# Tuning a minibinder against a Streptomyces ACT domain-containing protein

Target sequence: MEHIRLTVTLRPGHGTLARLATTLNNHHVRDLAYTSAPADTARAVVHVPLPDAVRAQHKLRRMVDVIDVTLD

Starting binder: QSMLAQYKNSKEVMAKLRELFEKFAKTGSVRALLQHFKLMSELIAAVAKDPNAKGGLSLEEAKKMYDDYADKFDKAAKAHGGKASSKDDQ

Here is the predicted structure of the unmutated complex.
């Protein structure tokens, strides 16, 4: 199955990882990496199946923690 | 479909939630992370509809468990340097 990369820019806070997991729990996430990014932000790189990509992007953009989501 | 349907009572659900957290804390498994919060979300939804679901766990107790685990996962993720992955993708 072909996967596409989502890059999520976040404001970190209490429970951000839990909310990220809850948001993605119905998708076949292959990988998730969570790292610090410049300017007091965090970055999550998530791989989801290509058919899920637009829906996952929309759901992630609705999170309070999320500044931006790009498809790669 | 439902993970919650596999467990007879809140004691069994809580044991599974702990197992999934421990797997994440030990290995950084993204599958464990996702399954944990899927099961937790299902538990909260069930208890909100019926306070006697799975043997009478209150909604307040279930929400407290969510918050406590959310904090534990944040701390465990820092110990892994923010890594989580699944090699079980096919």
């Amino acid at each position: 199955m072909e996967h596409i990369r989502l890059t999520v820019t976040l404001r970190p806070g209490h429970g951000t990882l839990a909310r990220l997991a809850t948001t993605l729990n119905n998708h076949h996430v292959r990988d998730l990496a969570y790292t610090s990014a410049p300017a007091d932000t965090a970055r999550a790189v998530v791989h989801v199946p290509l058919p899920d990509a637009v829906r996952a992007q929309h759901k992630l953009r609705r999170m309070v923690d999320v500044i931006d989501v790009t498809l790669d | 479909q439902s993970m919650l349907a596999q467990y007879k009572n809140s004691k069994e659900v809580m044991a599974k939630l702990r197992e999934l957290f421990e797997k994440f804390a030990k290995t950084g498994s993204v599958r464990a992370l996702l399954q944990h919060f899927k099961l937790m979300s299902e538990l909260i939804a069930a208890v909100a509809k019926d306070p006697n679901a799975k043997g009478g766990l209150s909604l307040e107790e279930a929400k407290k468990m969510y918050d406590d685990y959310a904090d534990k996962f944040d701390k465990a993720a820092k110990a892994h340097g923010g890594k989580a992955s699944s090699k079980d993708d096919q």

The site spans a target helix (T16 to N25), a strand (D31 to S36) and nearby loops. All structures and binding effects here are computed, not measured. Each variant adds substitutions to the template, the best binder so far.

## Helix 2 and its neighbors

Q: Binder V30, in helix 2, rests on target L32, while M3 and H36 have no lasting target contact. Would M3L, V30I and H36F strengthen the grip?

A: Yes, predicted binding strengthens, and this variant becomes the template. I30 now meets target V29, while L3 and F36 stay off the interface. All three add hydrophobic character, but their contributions cannot be separated.

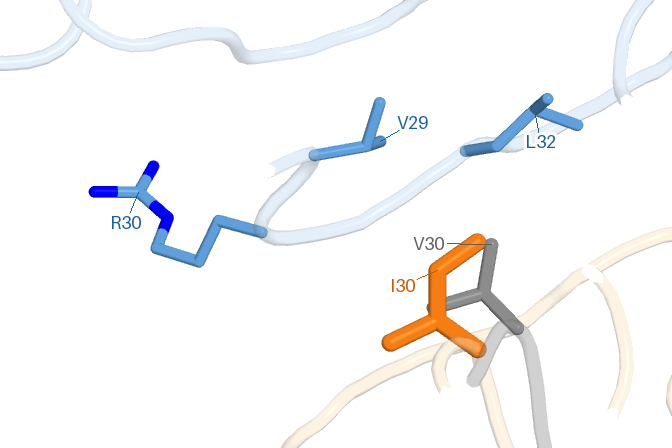
V30I near target V29, R30 and L32, with the old side chain gray, the new one orange and target residues blue. These views use one predicted model apiece and draw its polar contacts as dashes; the text goes by what most predictions agree on, which may be fewer bonds.

Q: Binder L34 touches target A21, L24, N25 and V29, and A77 in helix 3 grazes L17. Is L34V with A77Y enhancing, neutral or detrimental?

A: Strongly detrimental, by prediction. Y77 gains packing and backbone hydrogen bonds on the target strand, but V34 reaches only target N25. Lost hydrophobic cover may outweigh the gains, or tyrosine may itself fit poorly.

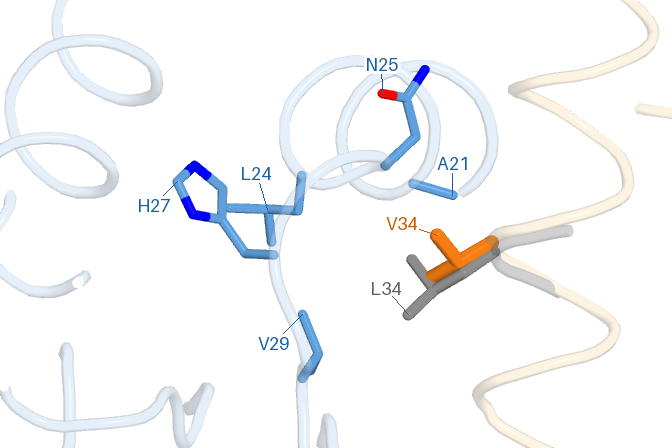
L34V beside target A21, L24, N25 and V29.

## The strand edge and the target helix

Q: Binder A84 pairs its backbone with target L32. On a budget that covers only improvements, does A84I qualify?

A: It doesn't; predicted binding is flat. I84 lies against target L17 and Y34 and pairs with Y34. Binder G82 loses that pairing and L33 leaves target L17, so the exchanges may cancel.

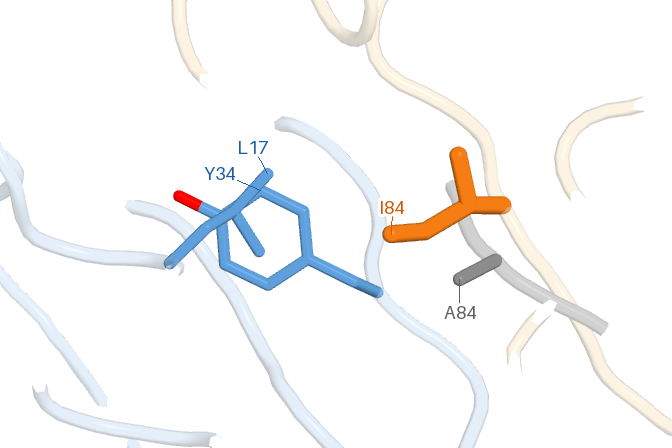
A84I with target L17 and Y34, the old binder overlaid on the new pose.

Q: Binder L33 sits against target L17 and A21, and loop residue G81 brushes Y34. Would dropping L33Y with G81N mean missing a better binder?

A: No, it is expected to bind about the same. Y33 keeps both partners and hydrogen-bonds to their backbones, while N81 only skims the strand. Position 33 apparently has room for a ring.

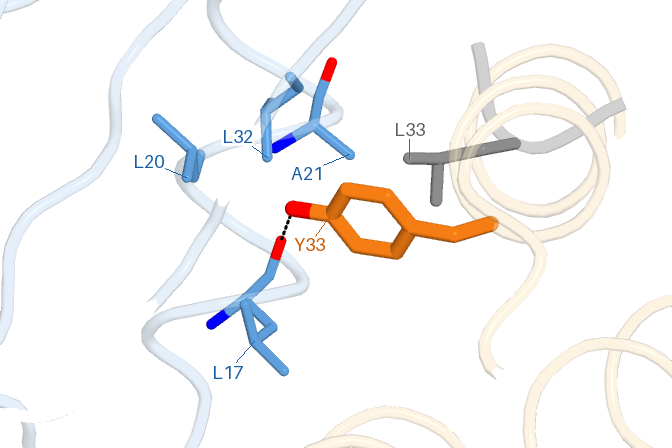
L33Y among target L17, L20, A21 and L32.

Q: Binder A70 grazes target G15 and A18, G82 pairs with Y34, and K83 touches A33. Is binding worse or better with A70I, G82L and K83I?

A: Much worse in the model. I70 meets target H14 and A18, and L82 and I83 meet Y34. However, the binder's backbone bonds from positions 82 and 84 disappear, suggesting that extra bulk disrupts strand pairing.

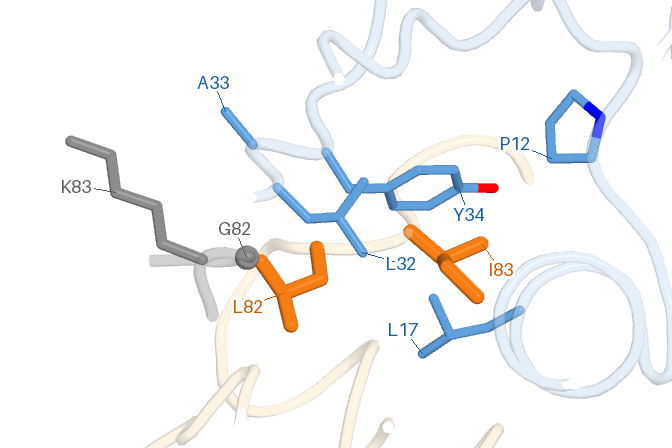
G82L and K83I near target L32, A33 and Y34.

Q: Binder L33 covers target L17 and A21, F37 covers A18 and A21, and A84 pairs with L32. Briefly: L33E, F37L and A84V, and binding?

A: They severely impair predicted binding, leaving no reliable pose to inspect. A charge on a hydrophobic patch is a plausible cause, though E33 is not tested alone.

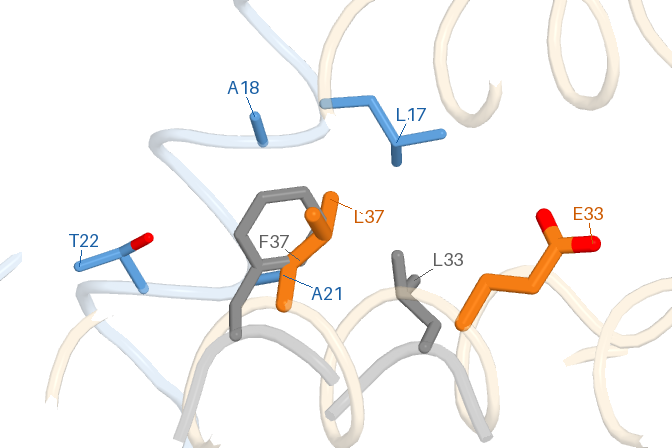
F37L and L33E overlaid on the template's pose, near target L17, A18 and A21.

Q: Binder F37 lies over target A18 and A21, and loop residue S86 hydrogen-bonds to the R30 backbone. Would F37Y with S86D tighten the grip?

A: No, the predicted grip weakens. Y37 keeps both alanines, but D86 lets go and binder G82 loses its pairing with target Y34. A loosened strand edge may be responsible.

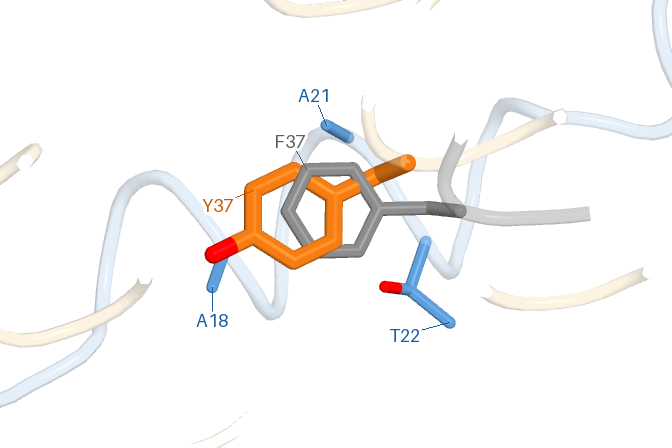
F37Y facing target A18, A21 and T22.

Q: Binder L33 contacts target L17 and A21, K38 touches N25 and hydrogen-bonds to N26, and D74 bonds to the G15 backbone. How would you classify L33F, K38I and D74G together?

A: Highly detrimental in the prediction, with no trustworthy pose. Two hydrogen-bonding side chains vanish and glycine may destabilize helix 3, but no single cause is established.

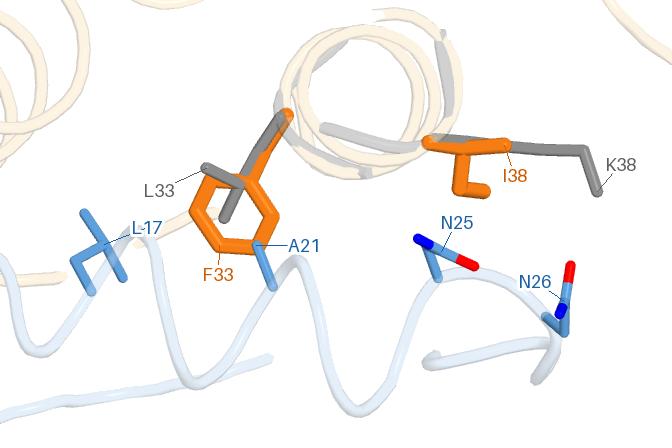
K38I and L33F overlaid on the template's pose, near target L17, A21, N25 and N26.

Q: Binder L33 leans on target L17 and A21, and K83 on A33. Does L33A with K83H earn a place in an improvements-only budget?

A: It doesn't; computed binding goes down. Binder A33 scarcely reaches target A21, and H83 shifts to T35. Alanine is probably too short to cover the patch.

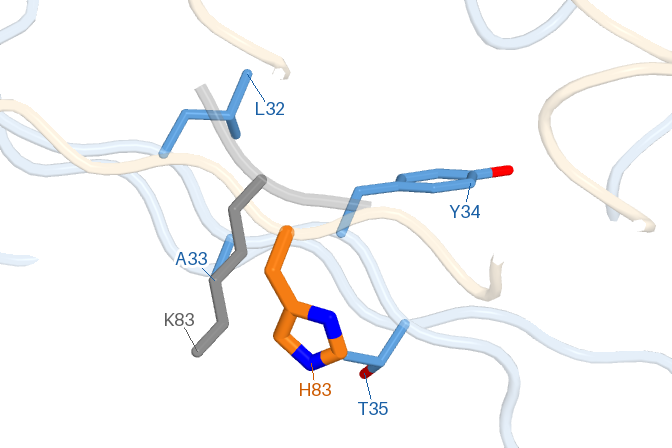
K83H beside target A33, Y34 and T35.

## Between the target's helix and strand

Q: Binder A77 only grazes target L17. Would leaving out A77F mean missing a better binder?

A: Yes, keep it; predicted binding is far better, and it joins the template. F77 nestles against target L17, L32 and Y34, although binder Y66 loses its hydrogen bond to T22. The ring likely fills a hydrophobic gap between helix and strand.

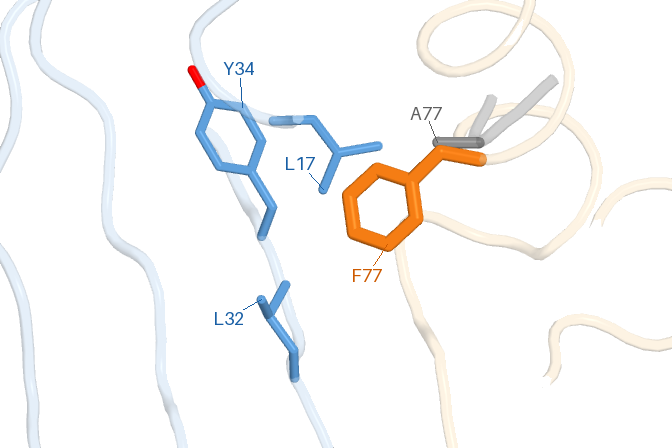
A77F with target L17, L32 and Y34.

Q: Binder R31 makes no persistent target contact, and A84 pairs with target L32. Is binding worse or better with R31K and A84I?

A: Better, as modelled, and both enter the template. K31 stays off the target, while I84 touches target L17 and Y34 and pairs with Y34. The pose shifts and binder Y66 regains its bond to T22. A84I was neutral earlier, so it may need F77 nearby, or R31K may help indirectly.

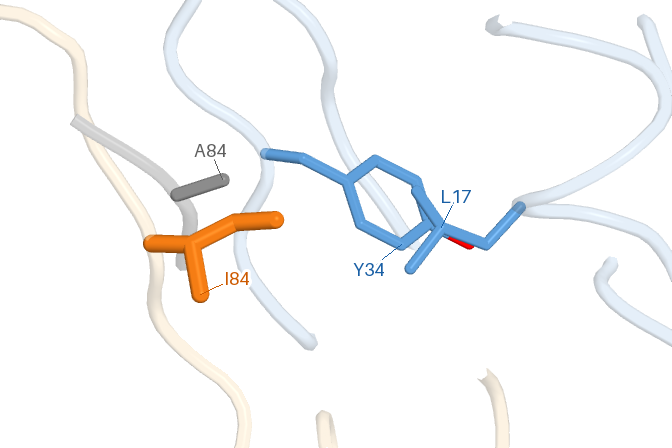
A84I against target L17 and Y34, the old binder overlaid on the new pose.

Q: Binder L34 covers target A21 and V29, while Y66 touches A18 and hydrogen-bonds to its backbone and to T22. Briefly: L34G with Y66E, and binding?

A: They sharply impair predicted binding. G34 merely brushes target N25, E66 loses steady contact, and the pose moves. Removing two supports from the target helix probably explains this.

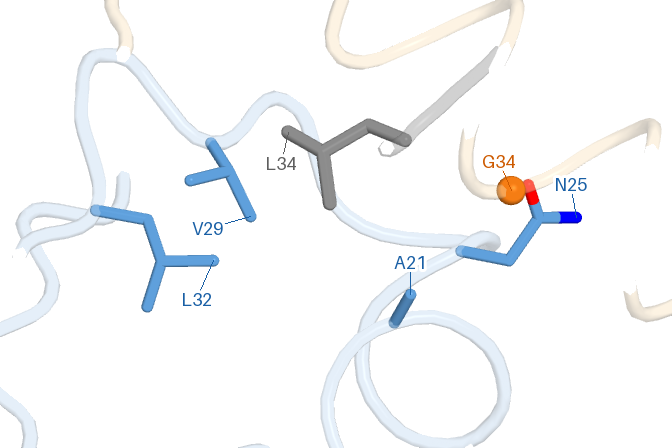
L34G near target A21, N25, V29 and L32.

Q: Binder F77 now rests on target L17, Y34 and T35. Would F77I strengthen the hold?

A: No, the predicted hold weakens greatly. I77 retains target L17 and Y34 but not T35, and binder Y66 stops packing against A18. Hydrophobicity alone seems insufficient; a broad ring apparently fits better.

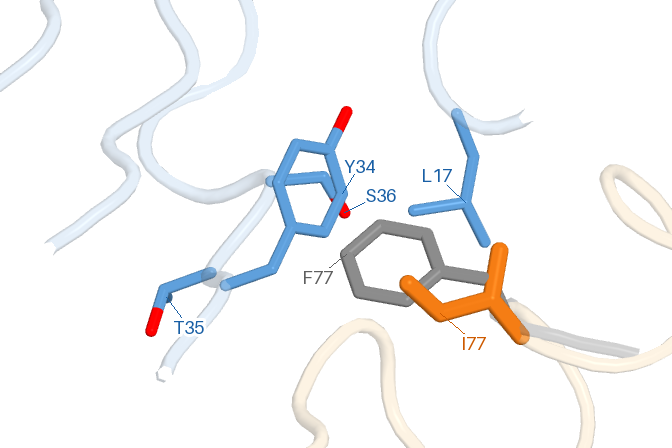
F77I beside target L17, Y34 and T35.

## The margins of the site

Q: Binder D74 hydrogen-bonds to the target's G15 backbone, and K83 touches T35. Is D74E with K83R enhancing, neutral or detrimental?

A: Very detrimental in the model, although both keep their charge. E74 bonds instead to the backbones of target T16 and L17, R83 moves to A33, and the pose shifts. The larger side chains may push the binder out of position.

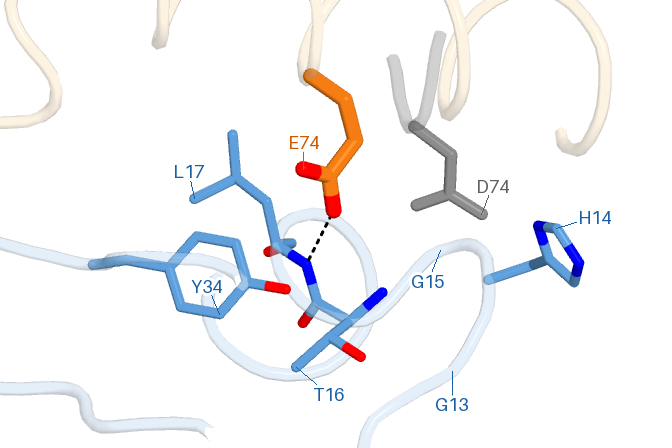
D74E near target G15, T16 and L17.

Q: Binder R18 has no stable target contact, I84 touches target L17 and pairs with Y34, and S85 meets A33. Do R18E, I84L and S85T together qualify as an improvement?

A: They don't; predicted binding falls steeply. L84 only grazes target L32, neither E18 nor T85 holds the target, and binder G82 loses its pairing with S36. Isoleucine's branching may suit this strand better than leucine's, though the substitutions are confounded.

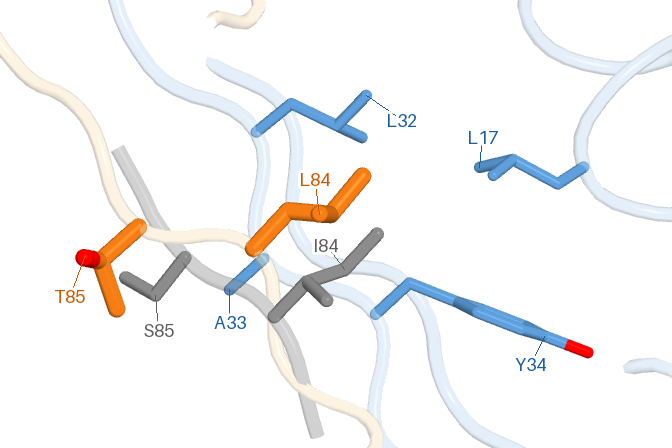
I84L and S85T near target L17, L32, A33 and Y34.

Q: Binder F37 covers target A18 and A21. Would skipping F37I mean missing a better binder?

A: No, expected binding is about the same, so F37 stays. I37 adds target T22 and N25, while binder K38 and S41 lose N25 and Y66 stops packing against A18. The trades seem to balance.

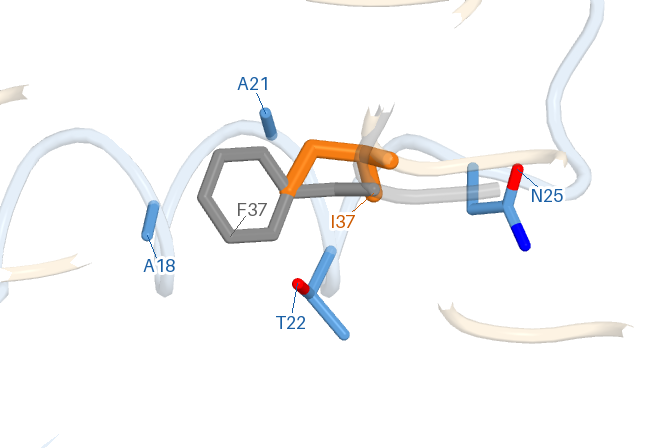
F37I facing target A18, A21, T22 and N25.

## What the target wants

The best design carries M3L, V30I, R31K, H36F, A77F and A84I, and is predicted to bind far better than the starting binder.

Final binder: QSLLAQYKNSKEVMAKLRELFEKFAKTGSIKALLQFFKLMSELIAAVAKDPNAKGGLSLEEAKKMYDDYADKFDKAFKAHGGKISSKDDQ

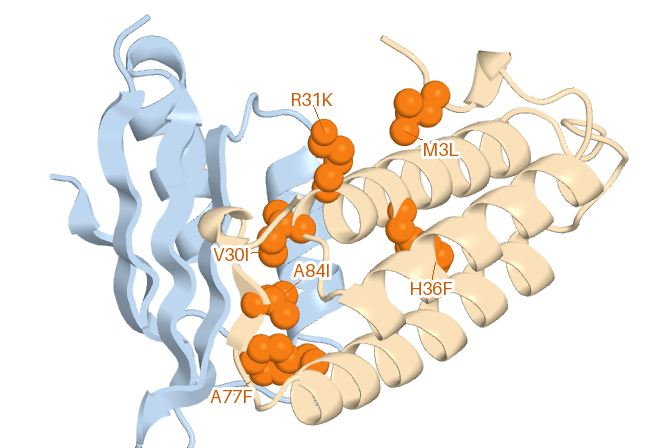
The final complex, target pale blue and binder pale orange, with side chains changed from the start as orange spheres.

The predictions favor hydrophobic cover around target L17 and Y34. The clearest evidence is for phenylalanine at binder position 77, which far outperforms alanine and isoleucine. Beside it, I84 adds packing while the binder's short strand pairs with the target's.

Along the target helix, they favor substantial side chains: leucine at binder positions 33 and 34, and phenylalanine or isoleucine at 37. Binder Y66 and D74 supply hydrogen bonds to target T22 and G15.

They argue against shrinking positions 33 or 34, placing a charge at 33, replacing D74, or disturbing the strand pairing, though these warnings come from combined substitutions. Added contacts do not always raise predicted affinity, particularly when they displace existing ones.